Designing a minibinder against RNA polymerase subunit Rpo6

The target is Rpo6, a subunit of the DNA-directed RNA polymerase of the archaeon Sulfolobus acidocaldarius.

Target sequence: MTIDKINEIFKENWKNKLTKYEIARIISARALQLSMGALPLIDTSNLKSDDVISIAEEELKRGVLPITIRRIYPNGQVELISVRKIENR

Starting binder, 68 residues: SKYKERQARELLKFLLTVTRRALNADSSIARRRYTKRVARAILRLARKFASTPEDFRLIRQIRELLNQ

The site is mostly helical, centered on the target's stretch from Lys20 to Met36, where nonpolar residues such as Ala24 and Leu32 lie among polar ones such as Arg25 and Ser35. The binder meets it with its first and second helices. Every structure here is modeled, and every verdict on binding is a prediction from those models rather than a measurement. Each variant is made from, and compared with, the best design so far, called the template.

Q: Binder Lys4, in the first helix, only grazes target Tyr21. What comes of the edit Lys4 to Glu?

A: Predicted binding is stronger, and this variant becomes the template. Glu4 also only grazes Tyr21, so the contacts do not explain the gain. A negative charge may suit a region that holds target Lys20 and Arg25.

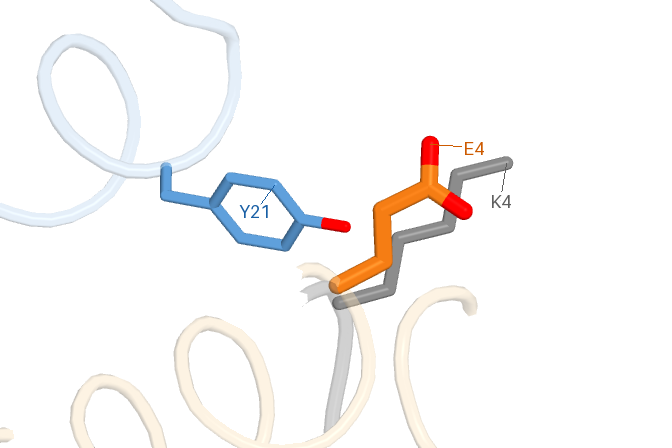
Lys4 to Glu beside target Tyr21, with the old side chain gray, the new one orange and the target blue. Here and below, any dashes link polar atoms that lie close in one sampled model; the description keeps to bonds found in a majority of the models.

Q: Binder Leu45, in the second helix, has no lasting contact with the target. How does Leu45 to Arg fare?

A: The variant is expected to be a stronger binder, and the edit is kept. Arg45 rests against target Ile53 and forms a salt bridge with target Glu57. Arginine probably suits this spot because its long stem can cover a nonpolar neighbor while its charged tip reaches the acid.

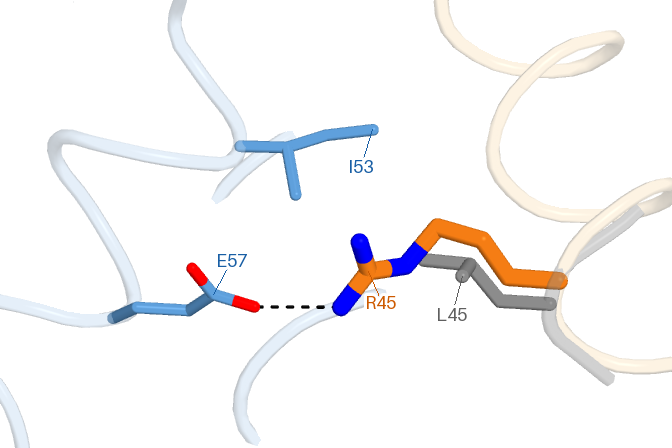
Leu45 to Arg with target Ile53 and Glu57.

Q: In the first helix, binder Leu15 brushes target Ser28. What does Leu15 to Phe do?

A: Predicted binding is about the same, so the template stands. The ring only skims target Ser28 and Leu32, apparently burying too little surface to matter.

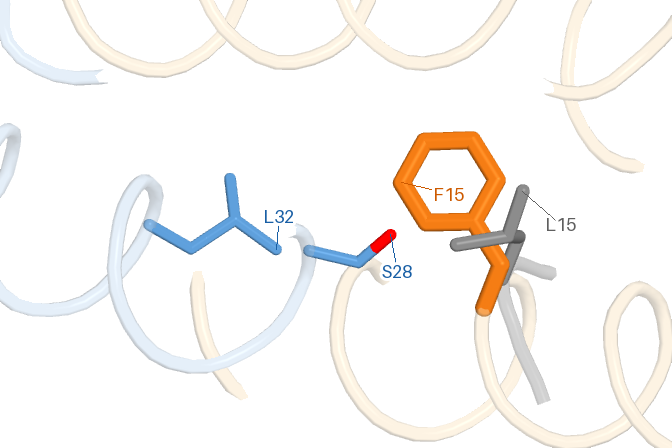
Leu15 to Phe with target Ser28 and Leu32.

Q: Near the start of that helix, binder Tyr3 lies against target Trp14 and Pro74. What follows from Tyr3 to Ala?

A: The variant is predicted to bind about as tightly, and is set aside. Alanine makes no steady contact, which suggests that the ring's packing at this edge is worth little.

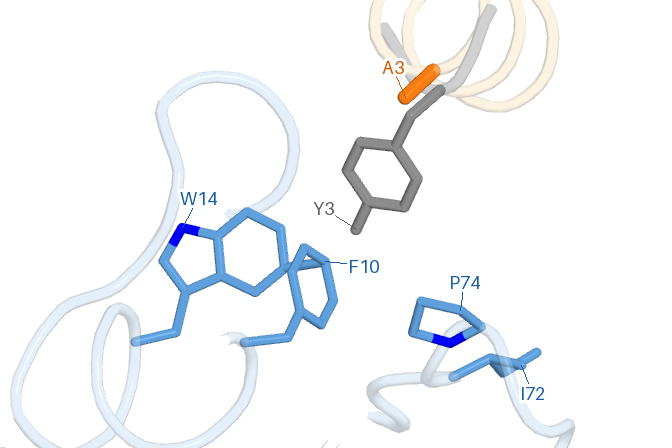
Tyr3 to Ala with target Phe10, Trp14, Ile72 and Pro74.

Q: Binder Ala41, in the second helix, just reaches target Ile53. What about Ala41 to Met?

A: Predicted binding hardly moves, and Ala41 stays. Methionine does pack against Ile53, but the cost of ordering a flexible side chain may offset that.

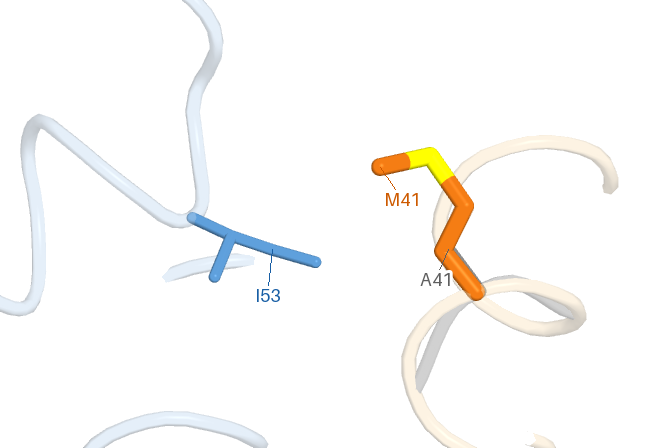
Ala41 to Met with target Ile53.

Q: Binder Tyr3 touches target Trp14 and Pro74, while Tyr34, in the second helix, leans on target Ser35. What happens with Tyr3 to Ala and Tyr34 to Arg together?

A: This is expected to be a comparable binder, and neither edit is kept. Ala3 loses contact, while Arg34 still leans on Ser35 and hydrogen bonds to its backbone. Binder Arg31 shifts its hydrogen bond from that backbone to target Met36's, and binder Ala8 meets target Tyr21. The changes may amount to an even trade.

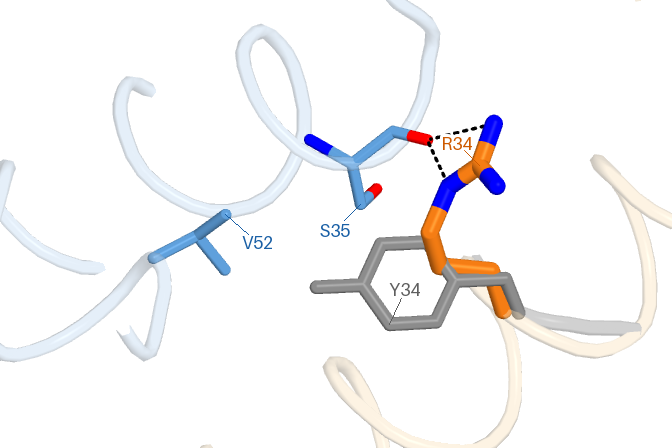
Tyr34 to Arg with target Ser35 and Val52.

Q: Binder Phe14, in the first helix, covers target Arg25 and Ala29. How does Phe14 to Trp compare?

A: Predicted binding is similar, and the template is unchanged. Tryptophan covers the same residues and hydrogen bonds to the Arg25 backbone. Elsewhere, binder Arg6 bonds to the backbone of target Tyr73, binder Ala22 meets target Leu32, and binder Tyr3 leaves target Pro74. Either aromatic side chain seems to serve.

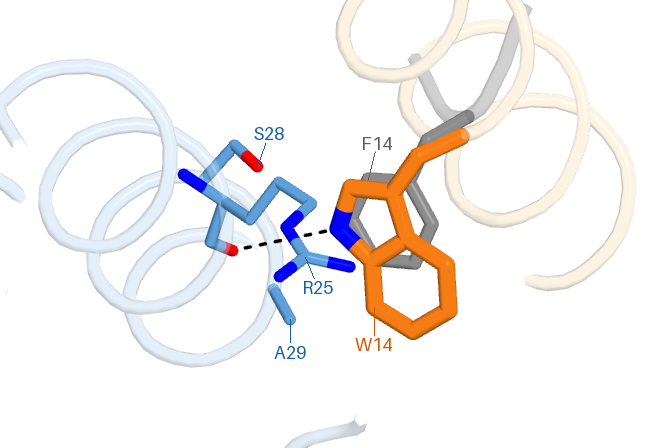
Phe14 to Trp with target Arg25, Ser28 and Ala29.

Q: Binder Tyr3 sits on target Trp14 and Pro74, and binder Arg45 engages target Ile53 and Glu57. What is the effect of Tyr3 to Phe with Arg45 to Trp?

A: The variant is predicted to bind more weakly and is dropped. Phe3 has no steady partner, and Trp45 turns to target Met1, Ile3 and Ala24. Binder Phe49 loses Ala24, while binder Ala22 gains target Leu32. Since position 3 tolerates alanine, the lost salt bridge is the likelier cause, though neither edit is tested alone.

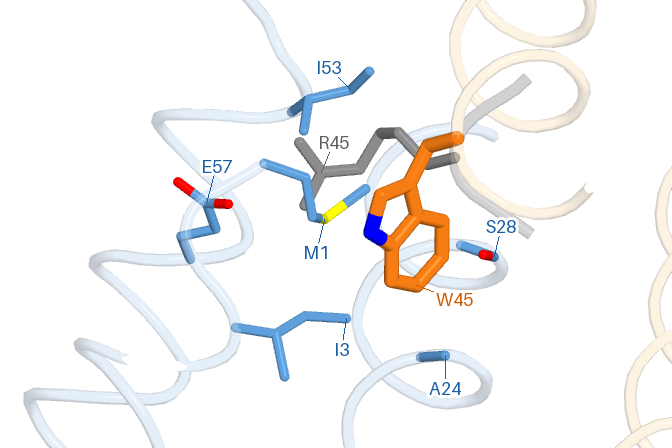
Arg45 to Trp with target Met1, Ile3, Ala24, Ser28, Ile53 and Glu57.

Q: Binder Thr35, in the second helix, hydrogen bonds to target Ser35. Where does Thr35 to Ile lead?

A: There is no real change in predicted binding, so Thr35 remains. Isoleucine packs against target Ser35 and Met36, perhaps making up for the hydrogen bond. Again binder Arg6 bonds to the backbone of target Tyr73, and binder Tyr3 leaves target Pro74.

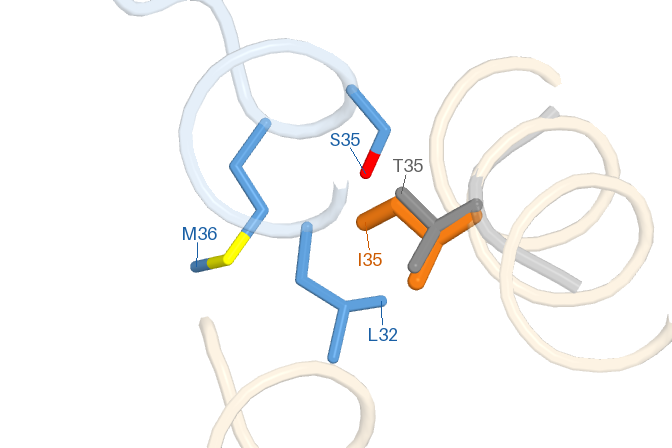
Thr35 to Ile with target Leu32, Ser35 and Met36.

Q: Binder Ala25, ending the first helix, grazes target Met36, and Phe49, in the second, lies across target Lys20, Tyr21 and Ala24. What do Ala25 to Val and Phe49 to Gln do together?

A: Predicted binding stays level, and the pair is left behind. Val25 settles against Met36, whereas Gln49 only brushes Tyr21. Binder Tyr3 exchanges target Pro74 for Tyr21. A gain may cancel a loss, or both edits may matter little.

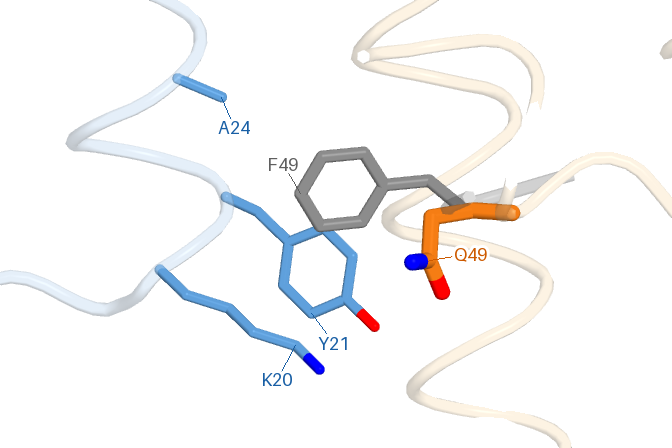
Phe49 to Gln with target Lys20, Tyr21 and Ala24.

Q: Binder Arg63, in the third helix, has no steady partner on the target. What about Arg63 to Glu?

A: The variant is expected to bind much as before and is not adopted. Binder Tyr3 gains a hydrogen bond to the backbone of target Ile72, but Glu63 itself is probably too remote for its reversed charge to count.

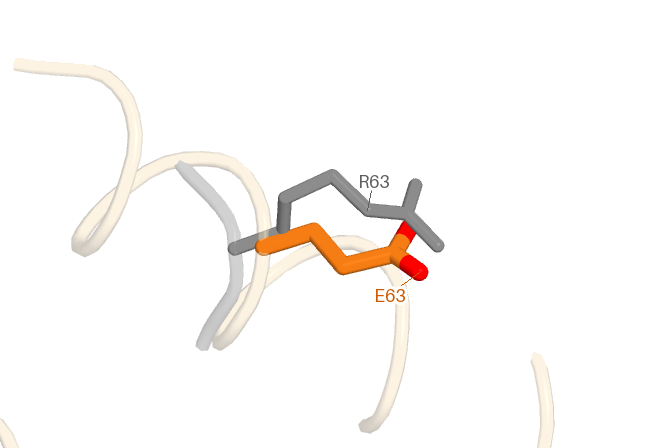
Arg63 to Glu, with no target residue near enough to draw.

Q: In the first helix, binder Glu4 skims target Tyr21, and binder Leu11 nestles against target Ala24 and Arg25. How does Glu4 to Leu with Leu11 to Asp fare?

A: Predicted binding is far weaker, and the template stands. The binder can no longer be placed with confidence, so its new contacts are unknown. Burying a charged aspartate where leucine fits is a plausible cause, but losing Glu4 may contribute too.

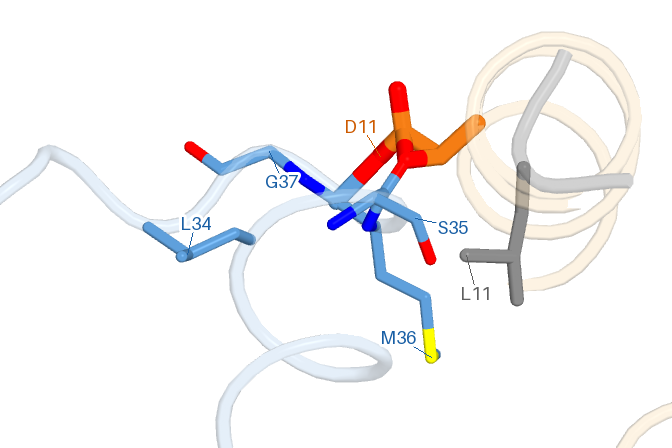
Leu11 to Asp, with the template overlaid on the variant's pose, near target Leu34, Ser35, Met36 and Gly37.

Q: Binder Phe49 spans target Lys20, Tyr21 and Ala24. What comes of Phe49 to Tyr?

A: The two designs are predicted to bind about equally, and Phe49 stays. Tyrosine holds Lys20 and Tyr21, though not Ala24, and its hydroxyl appears to add nothing.

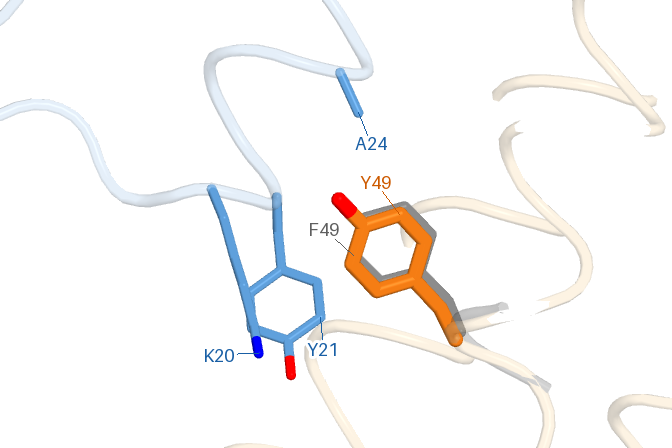
Phe49 to Tyr with target Lys20, Tyr21 and Ala24.

Q: Binder Val18, in the first helix, touches target Leu32, while Asp26, in the following loop, has no lasting target contact. What happens with Val18 to Ile and Asp26 to Ile?

A: The variant is predicted to bind slightly more tightly and becomes the template. Ile18 reaches target Ser28 and Ala29 as well as Leu32, and Ile26 rests on target Met36. Broader nonpolar packing likely helps, although the credit cannot be divided between the edits.

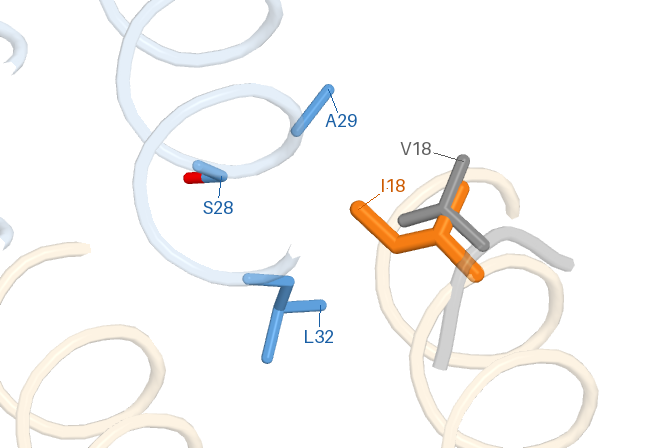
Val18 to Ile with target Ser28, Ala29 and Leu32.

Q: Binder Ala41 still makes only glancing contact with target Ile53. What does Ala41 to Val do?

A: Predicted binding is essentially unchanged, so alanine remains. Valine packs against Ile53, but binder Ile42 and Arg45 lose their hold on it, suggesting that contact is merely redistributed. Binder Arg6 also bonds to the backbone of target Tyr73.

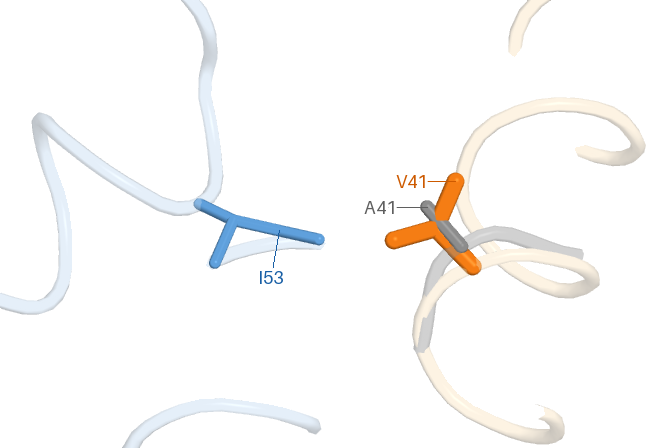
Ala41 to Val with target Ile53.

Q: Binder Ala8, in the first helix, lightly touches target Tyr21. How does Ala8 to Phe compare?

A: This is expected to be a slightly weaker binder, and is dropped. Phe8 presses against Tyr21, but binder Glu4 and Phe49 both lose that residue, and Phe49 also loses target Lys20. Although binder Arg45 gains target Met1, the new ring seems to crowd out its neighbors.

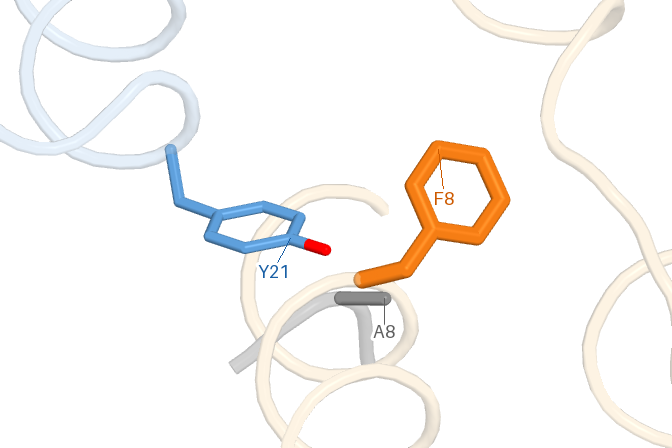
Ala8 to Phe with target Tyr21.

Q: In the current template, binder Tyr3 lies against target Trp14. What follows from Tyr3 to Val?

A: Predicted binding is much the same, and the edit is not kept. Valine has no steady contact, again implying that this ring is dispensable.

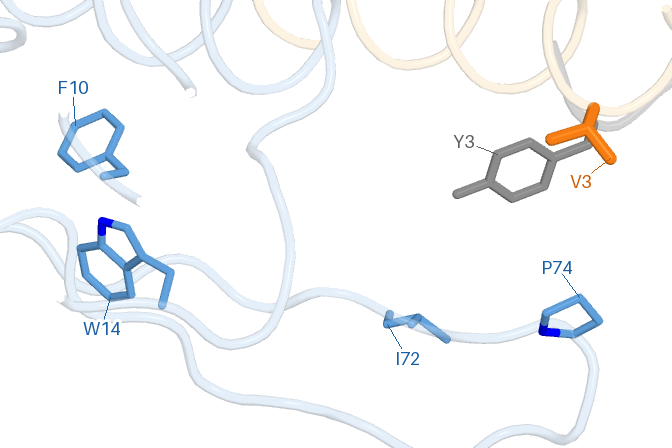
Tyr3 to Val with target Phe10, Trp14, Ile72 and Pro74.

Q: Binder Tyr3 meets target Trp14, and binder Thr35 hydrogen bonds to target Ser35. What results from combining Tyr3 to Ala and Thr35 to Ile?

A: The variant is predicted to bind about as tightly as the template, which stays. Ala3 loses contact and Ile35 lies against target Ser35 and Met36, just as when each edit is made alone.

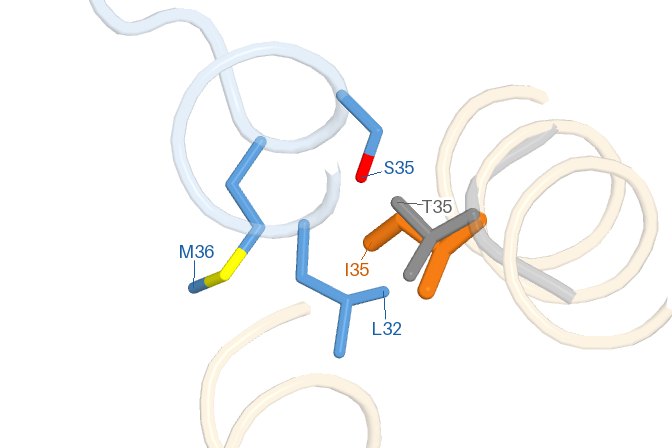
Thr35 to Ile in the paired variant, with target Leu32, Ser35 and Met36.

The best design of the series carries Lys4 to Glu, Val18 to Ile, Asp26 to Ile and Leu45 to Arg. It is expected to be a far stronger binder than the starting design, and its interface is modeled with confidence.

Final binder: SKYEERQARELLKFLLTITRRALNAISSIARRRYTKRVARAILRRARKFASTPEDFRLIRQIRELLNQ

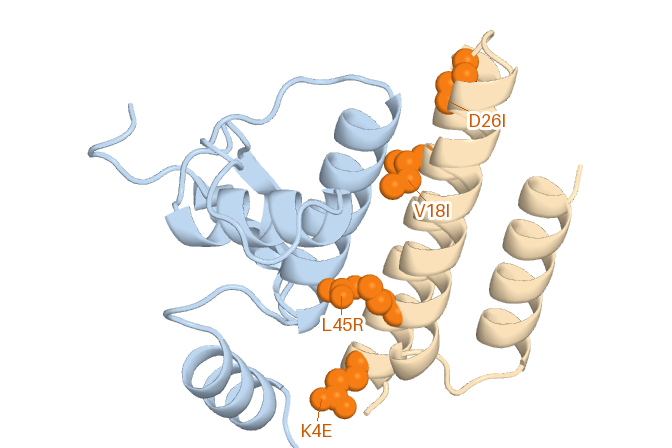
The final complex, with the target pale blue, the binder pale orange and side chains that differ from the start as orange spheres.

The predictions favor a binder that lays nonpolar side chains along the target's surface from Ala24 to Met36. Binder Leu11, an aromatic residue at 14 and Ile18 supply these from the first helix, with Ile26 extending the cover from the loop. Val38 and Ile42 pack from the second helix, though no variant tests them. Around this core, the predictions favor glutamate at binder position 4 and arginine at 45, where it can pair with target Glu57.

Binder positions 3, 15, 34, 35, 41, 49 and 63 each accept a substitution with little predicted effect, so an added contact is no promise of a gain. The changes to avoid are a bulky ring at binder position 8 and, judging from paired edits, an acid at 11 or a large aromatic in place of Arg45.